Scientist: How does a binder grip a surface that mixes acidic side chains with exposed hydrophobic ones? That is the problem posed by this site on PTS sugar transporter subunit IIA from Rubrobacter.

The target: MVGLVVVAHGDLAASLLESAALIAGEPERAAAVGFGMEEGPDALREKVLAEVERLGGEVLFLVDLPGGTPSNVCARIALERNLRVVSGVNLPMLVELLLVEEGETLDGAAKVALEAGRDGVLDVTDMIRDQGGG

The starting 92-residue minibinder: GVRELSRRGRRLVADFARKQGGRNPNFQREFVRDMRRFLRENPDYTFDEFLAALMRIGLRAARRYLDSDQRREMRRDLAYLQFLLWEDHERR

Modelled complex:
Amino acid sequence: MVGLVVVAHGDLAASLLESAALIAGEPERAAAVGFGMEEGPDALREKVLAEVERLGGEVLFLVDLPGGTPSNVCARIALERNLRVVSGVNLPMLVELLLVEEGETLDGAAKVALEAGRDGVLDVTDMIRDQGGG
Amino acid sequence: GVRELSRRGRRLVADFARKQGGRNPNFQREFVRDMRRFLRENPDYTFDEFLAALMRIGLRAARRYLDSDQRREMRRDLAYLQFLLWEDHERR
């Protein structure tokens, strides 16, 4: 079963995972790692690797901004270990990832993340106006 | 539960389930089954708990039975259902 490691600036990762659990239920194999602005990338790497090992080594990384320290640290680990990183983590992405069945592959989970993260963002006003005839 | 939704609310949920069932009948069967189970197991649900269940159950069934284009449309249909249910709830 693929684990999830969310890595983001500040408290974002923990807050997103907590919110996703309210909808999808408590995850069995997920971790949140925060990055403080006073931390260096080596300290973050150590925290991230500890969670990867705790979750059994096969994880999908979910990060906030592409090119930021969380993204770059996770990308280096992923290249070393043949894992995947998806950026732009949001609540729709996490909710659907928590609903993924135990047999899903890492590549499949990454595809779920990309689809849910993009397609879960709607212009709600436009949606309502179109359905109501306007 | 379903008994506590207004007549309009129950119709809206049923219409959503039938629309998705037109795409794949297994969606409708699983969605109806799992929603009934939620209501049976959670007799004191709040409205927000009901909306969360709709999302969880709908998204799970969509992943199992719908293709990617159908899932995109289902997400839109579900969001609209939840908006209409919320409007109906607020009027009461």

Colleague: It has to suit both chemistries, here mainly through its third and fourth helices. Every structure and outcome we discuss is computed, not measured.

Scientist: Give the binder arginine in place of Ala52 and tyrosine in place of Phe83. Is it correct that this outperforms the start?

Colleague: Correct, as predicted; it becomes the parent sequence. On helix 3, Ala52 only grazes the target's Leu22 and Ile23, whereas arginine hydrogen-bonds to Leu22's backbone and rests against Ile23. On helix 4, either ring meets target Ile128. Arginine's reach plausibly helps, though neither replacement is isolated.

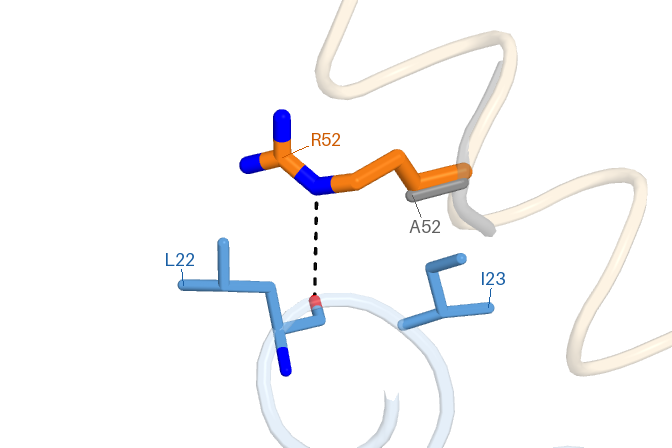
Arginine in place of Ala52 beside target Leu22 and Ile23, with the old side chain gray, the new orange and the target blue. These views use one predicted model apiece and draw its polar contacts as dashes; the discussion ignores those that don't recur across predictions.

Scientist: Suppose the parent sequence has alanine in place of Arg63, glutamine in place of Arg75 and aspartate in place of Ala79. A poorer binder?

Colleague: Yes, predicted far poorer, with no reliable pose. Arg63 lies against target Val100, and Arg75 bridges target Glu96, Glu115 and Asp119. Removing positive charge there, while putting an acid beside target Met127, probably suits this surface badly.

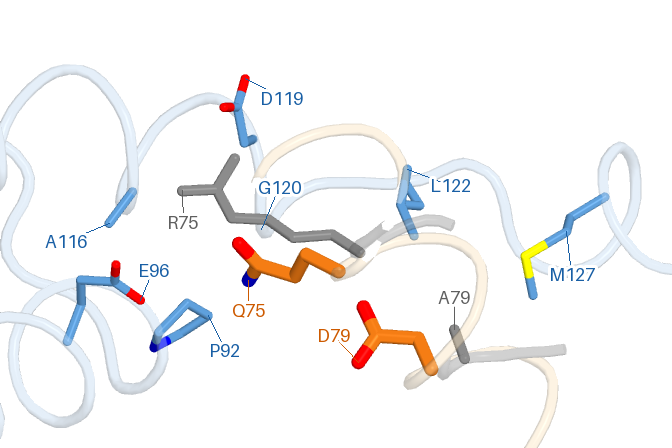
Glutamine in place of Arg75 and aspartate in place of Ala79, near target Glu96, Asp119 and Met127.

Scientist: With arginine in place of Ser68 and tyrosine in place of Ala79, both on helix 4, is binding preserved?

Colleague: Essentially preserved, in the prediction. Arginine leans on target Glu115, which serine scarcely reaches. Tyrosine adds target Leu122 to alanine's Met127 contact, and binder Tyr80 gains a hydrogen bond to target Gly132's backbone. Extra contacts bring no clear gain, so neither replacement stays.

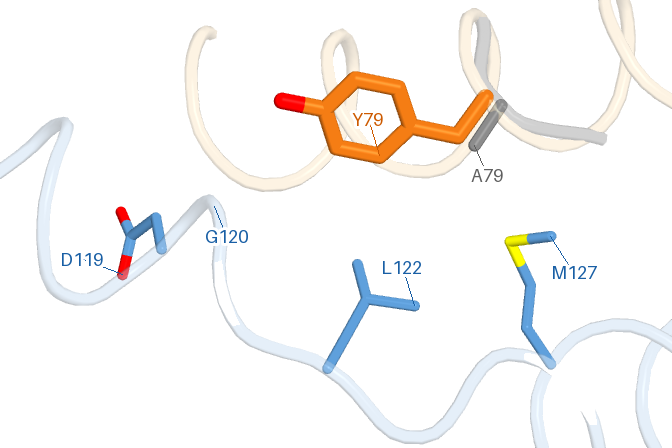
Tyrosine in place of Ala79, near target Leu122 and Met127.

Scientist: Does tyrosine in place of Arg72, with serine in place of Tyr80, bind more tightly?

Colleague: No; predicted binding is weaker and the pose uncertain. Arg72 sits against target Asp119, and Tyr80 covers target Met127 and Gln131. Lost charge, lost ring surface or both could be responsible.

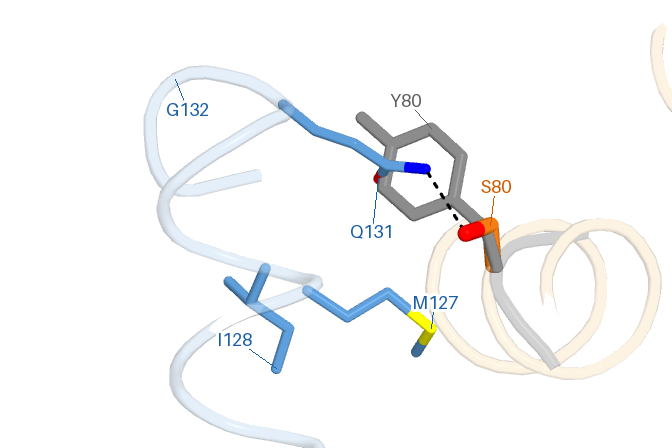
Serine in place of Tyr80, near target Met127 and Gln131.

Scientist: Take isoleucine in place of Arg52, asparagine in place of Leu59 and serine in place of Arg76. Claim: this and the parent sequence bind about equally.

Colleague: False; it is modelled as far worse, without a dependable pose. Isoleucine's side chain cannot make Arg52's hydrogen bond, and asparagine is more polar than the leucine against target Glu96. Arg76 only brushes target Leu122 and Met127. Blame cannot be apportioned.

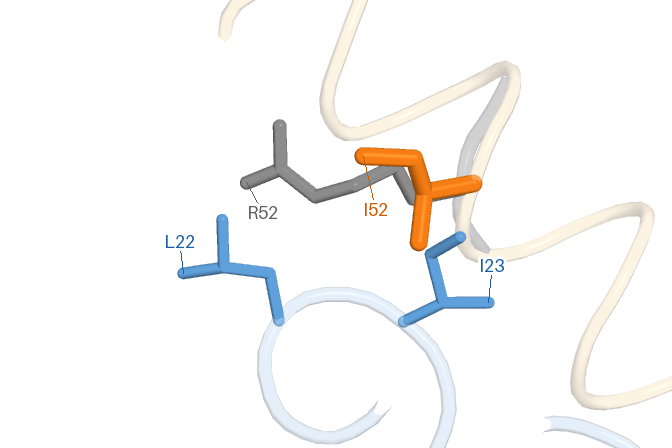
Isoleucine in place of Arg52, overlaid on the earlier pose, beside target Leu22 and Ile23.

Scientist: Is it correct that methionine in place of Arg52, isoleucine in place of Leu59 and histidine in place of Arg72 outperform the parent sequence?

Colleague: Incorrect; predicted binding falls sharply and the pose is unresolved. Methionine also lacks that hydrogen-bond donor, isoleucine branches differently beside target Glu96, and mostly neutral histidine probably complements target Asp119 less well.

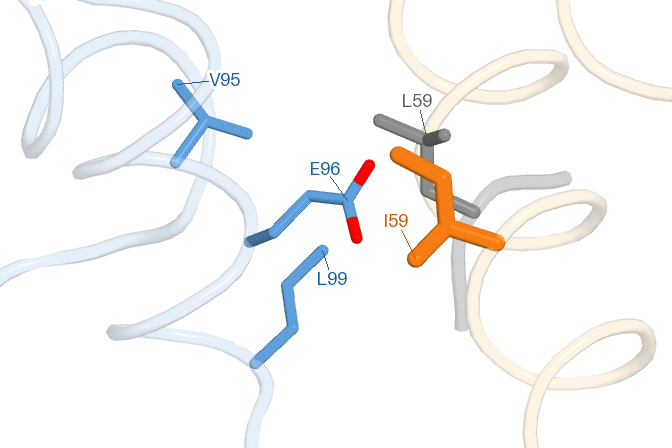
Isoleucine in place of Leu59, near target Val95, Glu96 and Leu99.

Scientist: Suppose we have glutamate in place of Asp15, aspartate in place of Arg40 and arginine in place of Ser68. Poorer?

Colleague: No, expected to be about as good, and the parent sequence stands. Positions 15 and 40, on helices 1 and 2, make no lasting target contact. Arg68 now forms salt bridges with target Glu115 and Asp119, without evident benefit.

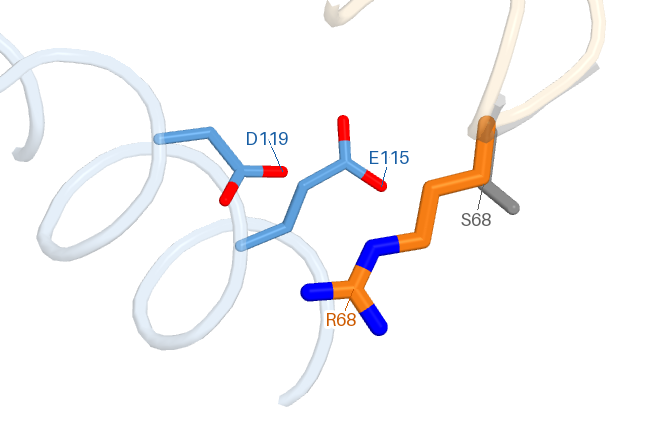
Arginine in place of Ser68, beside target Glu115 and Asp119.

Scientist: Is binding preserved with asparagine in place of Arg64, asparagine in place of Arg71 and valine in place of Arg76?

Colleague: No, the prediction is greatly reduced binding and no trustworthy pose. Arg64 pairs with the target's loop residue Glu101, and Arg71 with target Glu115. Neutral replacements cannot keep those salt bridges, a likely cause, though valine may contribute.

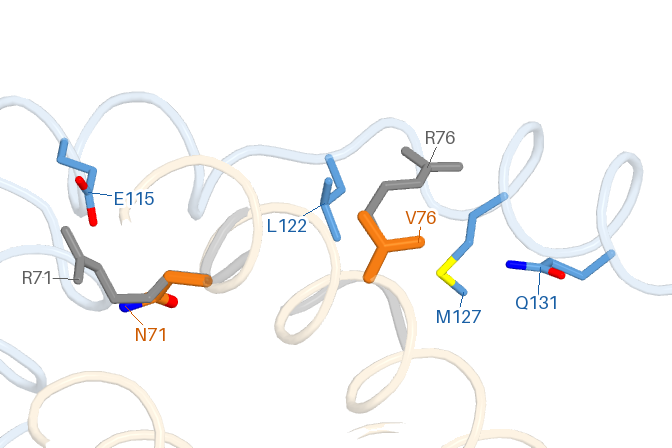
Valine in place of Arg76 and asparagine in place of Arg71, overlaid on the earlier pose, near target Glu115, Leu122 and Met127.

Scientist: Does lysine in place of Arg71, with tyrosine in place of Ala79, bind more tightly?

Colleague: No, computed binding is essentially unchanged, so neither is kept. Lys71 and binder Arg75 lose the salt bridges to target Glu115, while binder Ser68 hydrogen-bonds to it. Tyrosine trades target Met127 for Gly120 and Leu122. Gains and losses may cancel.

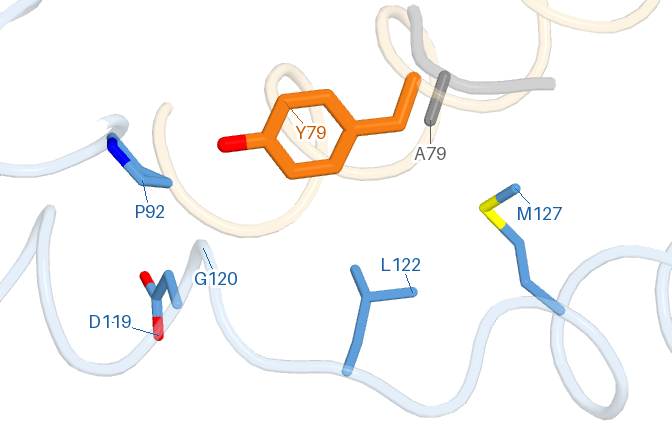
Tyrosine in place of Ala79, near target Gly120, Leu122 and Met127.

Scientist: Claim: leucine in place of Met55, with alanine in place of Ser68, binds about as well as the parent sequence.

Colleague: True, by prediction; neither carries forward. On helix 3, leucine loosens methionine's contact with target Ile23, while binder Leu59 picks up target Leu99. Alanine, like serine, hardly reaches target Glu115.

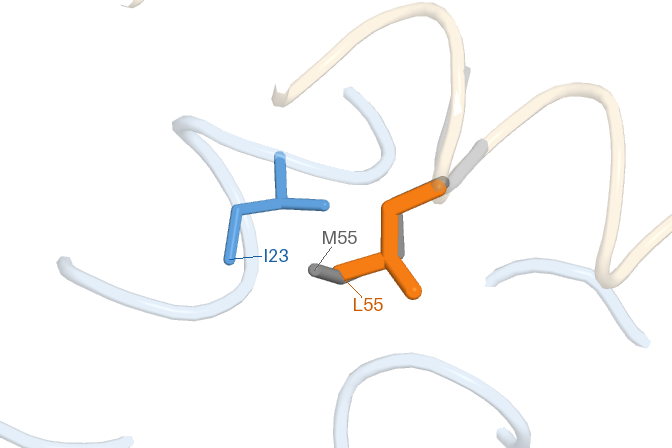
Leucine in place of Met55, beside target Ile23.

Scientist: Is it correct that tyrosine in place of Leu59, isoleucine in place of Arg60 and histidine in place of Ser68 outperform the parent sequence?

Colleague: Incorrect; the variant is predicted to underperform, with a doubtful pose. Arg60 only skims target Leu99, and Ser68 target Glu115. Tyrosine's hydroxyl might fit poorly beside target Glu96, but the contacts leave this unsettled.

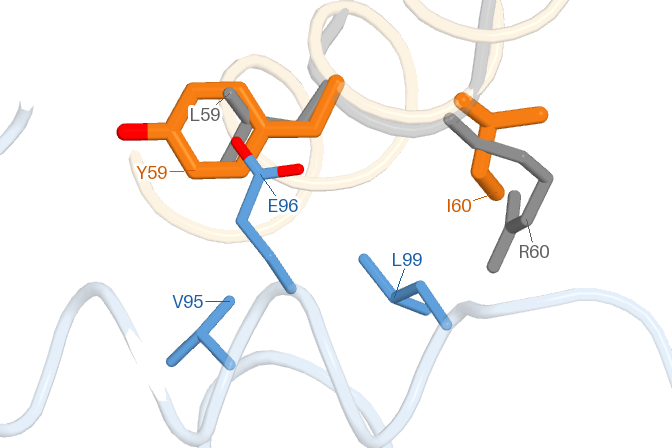
Tyrosine in place of Leu59 and isoleucine in place of Arg60, near target Glu96 and Leu99.

Scientist: Suppose this round brings methionine in place of Arg60, lysine in place of Arg76 and phenylalanine in place of Tyr83. Poorer?

Colleague: Yes, poorer in the model. Methionine settles against target Leu99 and lysine against target Leu122, while phenylalanine retains target Ile128. However, binder Arg64 loses its salt bridge to target Glu101, which may outweigh the added packing.

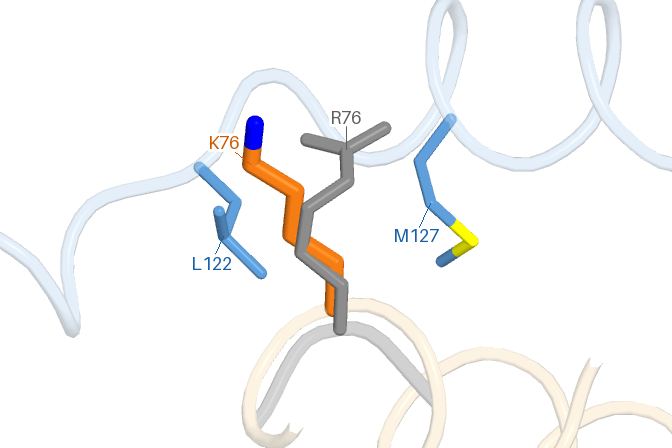
Lysine in place of Arg76, near target Leu122 and Met127.

Scientist: Is binding preserved with phenylalanine in place of Leu59, asparagine in place of Arg60 and tyrosine in place of Ala79?

Colleague: Preserved and improved, as predicted; this is the new parent sequence. Phenylalanine keeps target Glu96, asparagine hydrogen-bonds to target Leu99's backbone and meets Glu101, and tyrosine reaches target Leu122. Binder Arg52 takes over Arg56's hydrogen bond to target Ile23, whose packing against the binder loosens. Tyr79 brought no gain in earlier combinations, so the helix 3 pair may matter more.

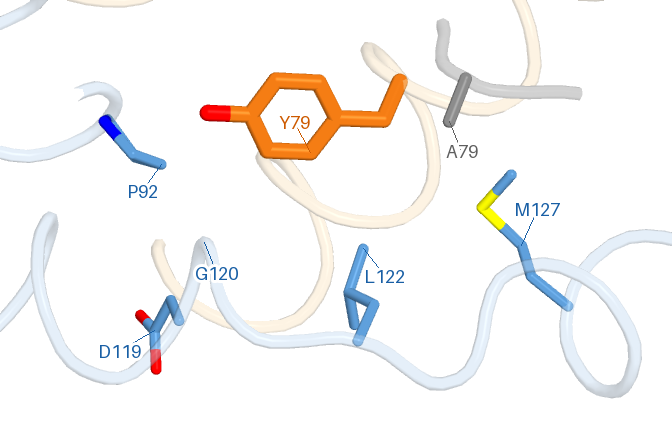
Tyrosine in place of Ala79, near target Leu122 and Met127.

Scientist: Does arginine in place of Lys19, with phenylalanine in place of Met74, bind more tightly?

Colleague: No, predicted binding is essentially unchanged, and both are dropped. Neither position, on helices 1 and 4, steadily touches the target, though binder Phe59 gains target Leu99.

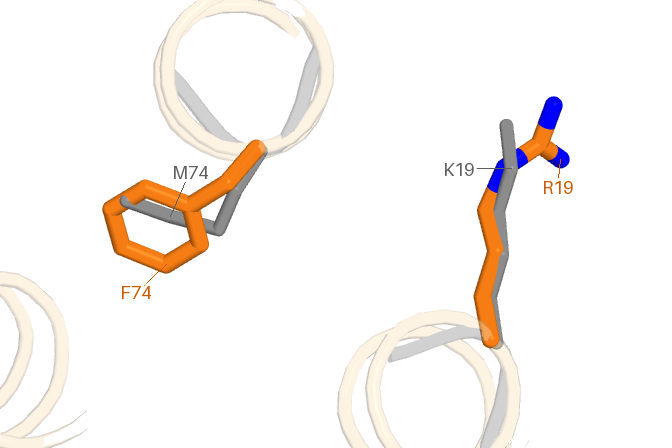
Arginine in place of Lys19 and phenylalanine in place of Met74, with no target residue close enough to draw.

Scientist: Take arginine in place of Ser68, lysine in place of Arg71 and leucine in place of Gln82. Claim: binding stays about equal.

Colleague: False; it is predicted to bind better and becomes the parent sequence. Arg68 bridges target Glu115 and Asp119 as binder Arg75 releases Glu115. Lys71 still pairs with Glu115, near the target's like-charged Lys111. Position 82, on helix 4, makes no steady contact. Arg68 formed those bridges before without a gain, so contacts alone don't explain this.

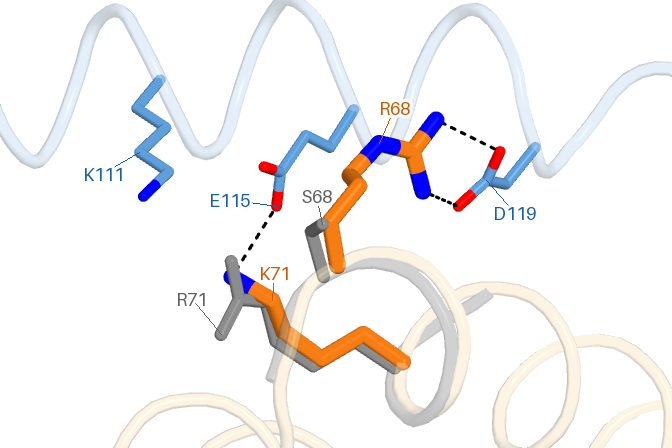
Lysine in place of Arg71 and arginine in place of Ser68, near target Lys111, Glu115 and Asp119.

Scientist: Is it correct that lysine in place of Arg64, with isoleucine in place of Tyr83, outperforms the parent sequence?

Colleague: Incorrect; predicted performance is on par, so neither stays. Lysine preserves the bridge to target Glu101, suggesting that charge is what counts there. Isoleucine gives up target Ile128 and just brushes Val124 and Met127, while binder Arg75 regains target Glu115.

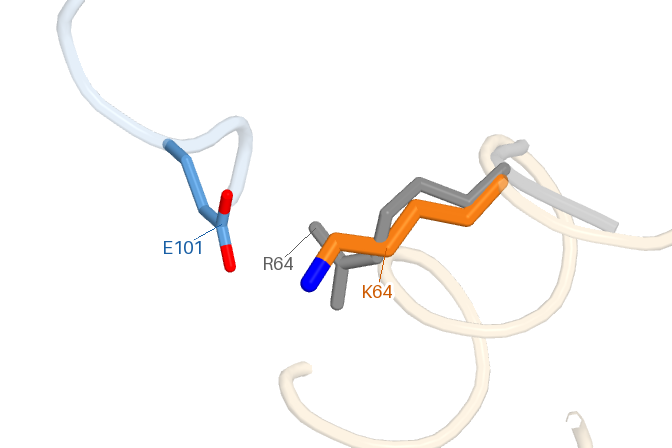
Lysine in place of Arg64, beside target Glu101.

Scientist: Which design is best overall?

Colleague: The one with Arg52, Phe59, Asn60, Arg68, Lys71, Tyr79, Leu82 and Tyr83. It is predicted to bind far better than the start, with a confidently modelled interface.

Its sequence: GVRELSRRGRRLVADFARKQGGRNPNFQREFVRDMRRFLRENPDYTFDEFLRALMRIGFNAARRYLDRDQKREMRRDLYYLLYLLWEDHERR

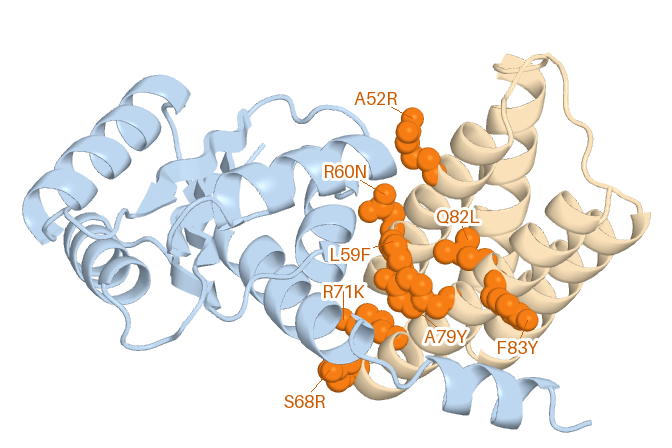
The final complex, target pale blue and binder pale orange, with side chains that differ from the start as orange spheres.

Scientist: So what does this target want?

Colleague: The predictions favor positive side chains facing its acids: binder Arg63 at Glu104, arginine or lysine at 64 for Glu101, Arg76 at Asp130, and Arg68, Lys71, Arg72 and Arg75 along Glu96, Glu115 and Asp119. They favor hydrogen-bond donors at binder positions 52 and 60, near exposed target backbone, and Phe59 against target Glu96. Binder tyrosines 79, 80 and 83 cover the target's Leu122, Met127 and Ile128, although 83 tolerates isoleucine.

They disfavor combinations that replace Arg52, neutralize the arginines facing acids, shrink Tyr80 or put an acid at 79. Since replacements always come in groups, each single-position preference remains an inference.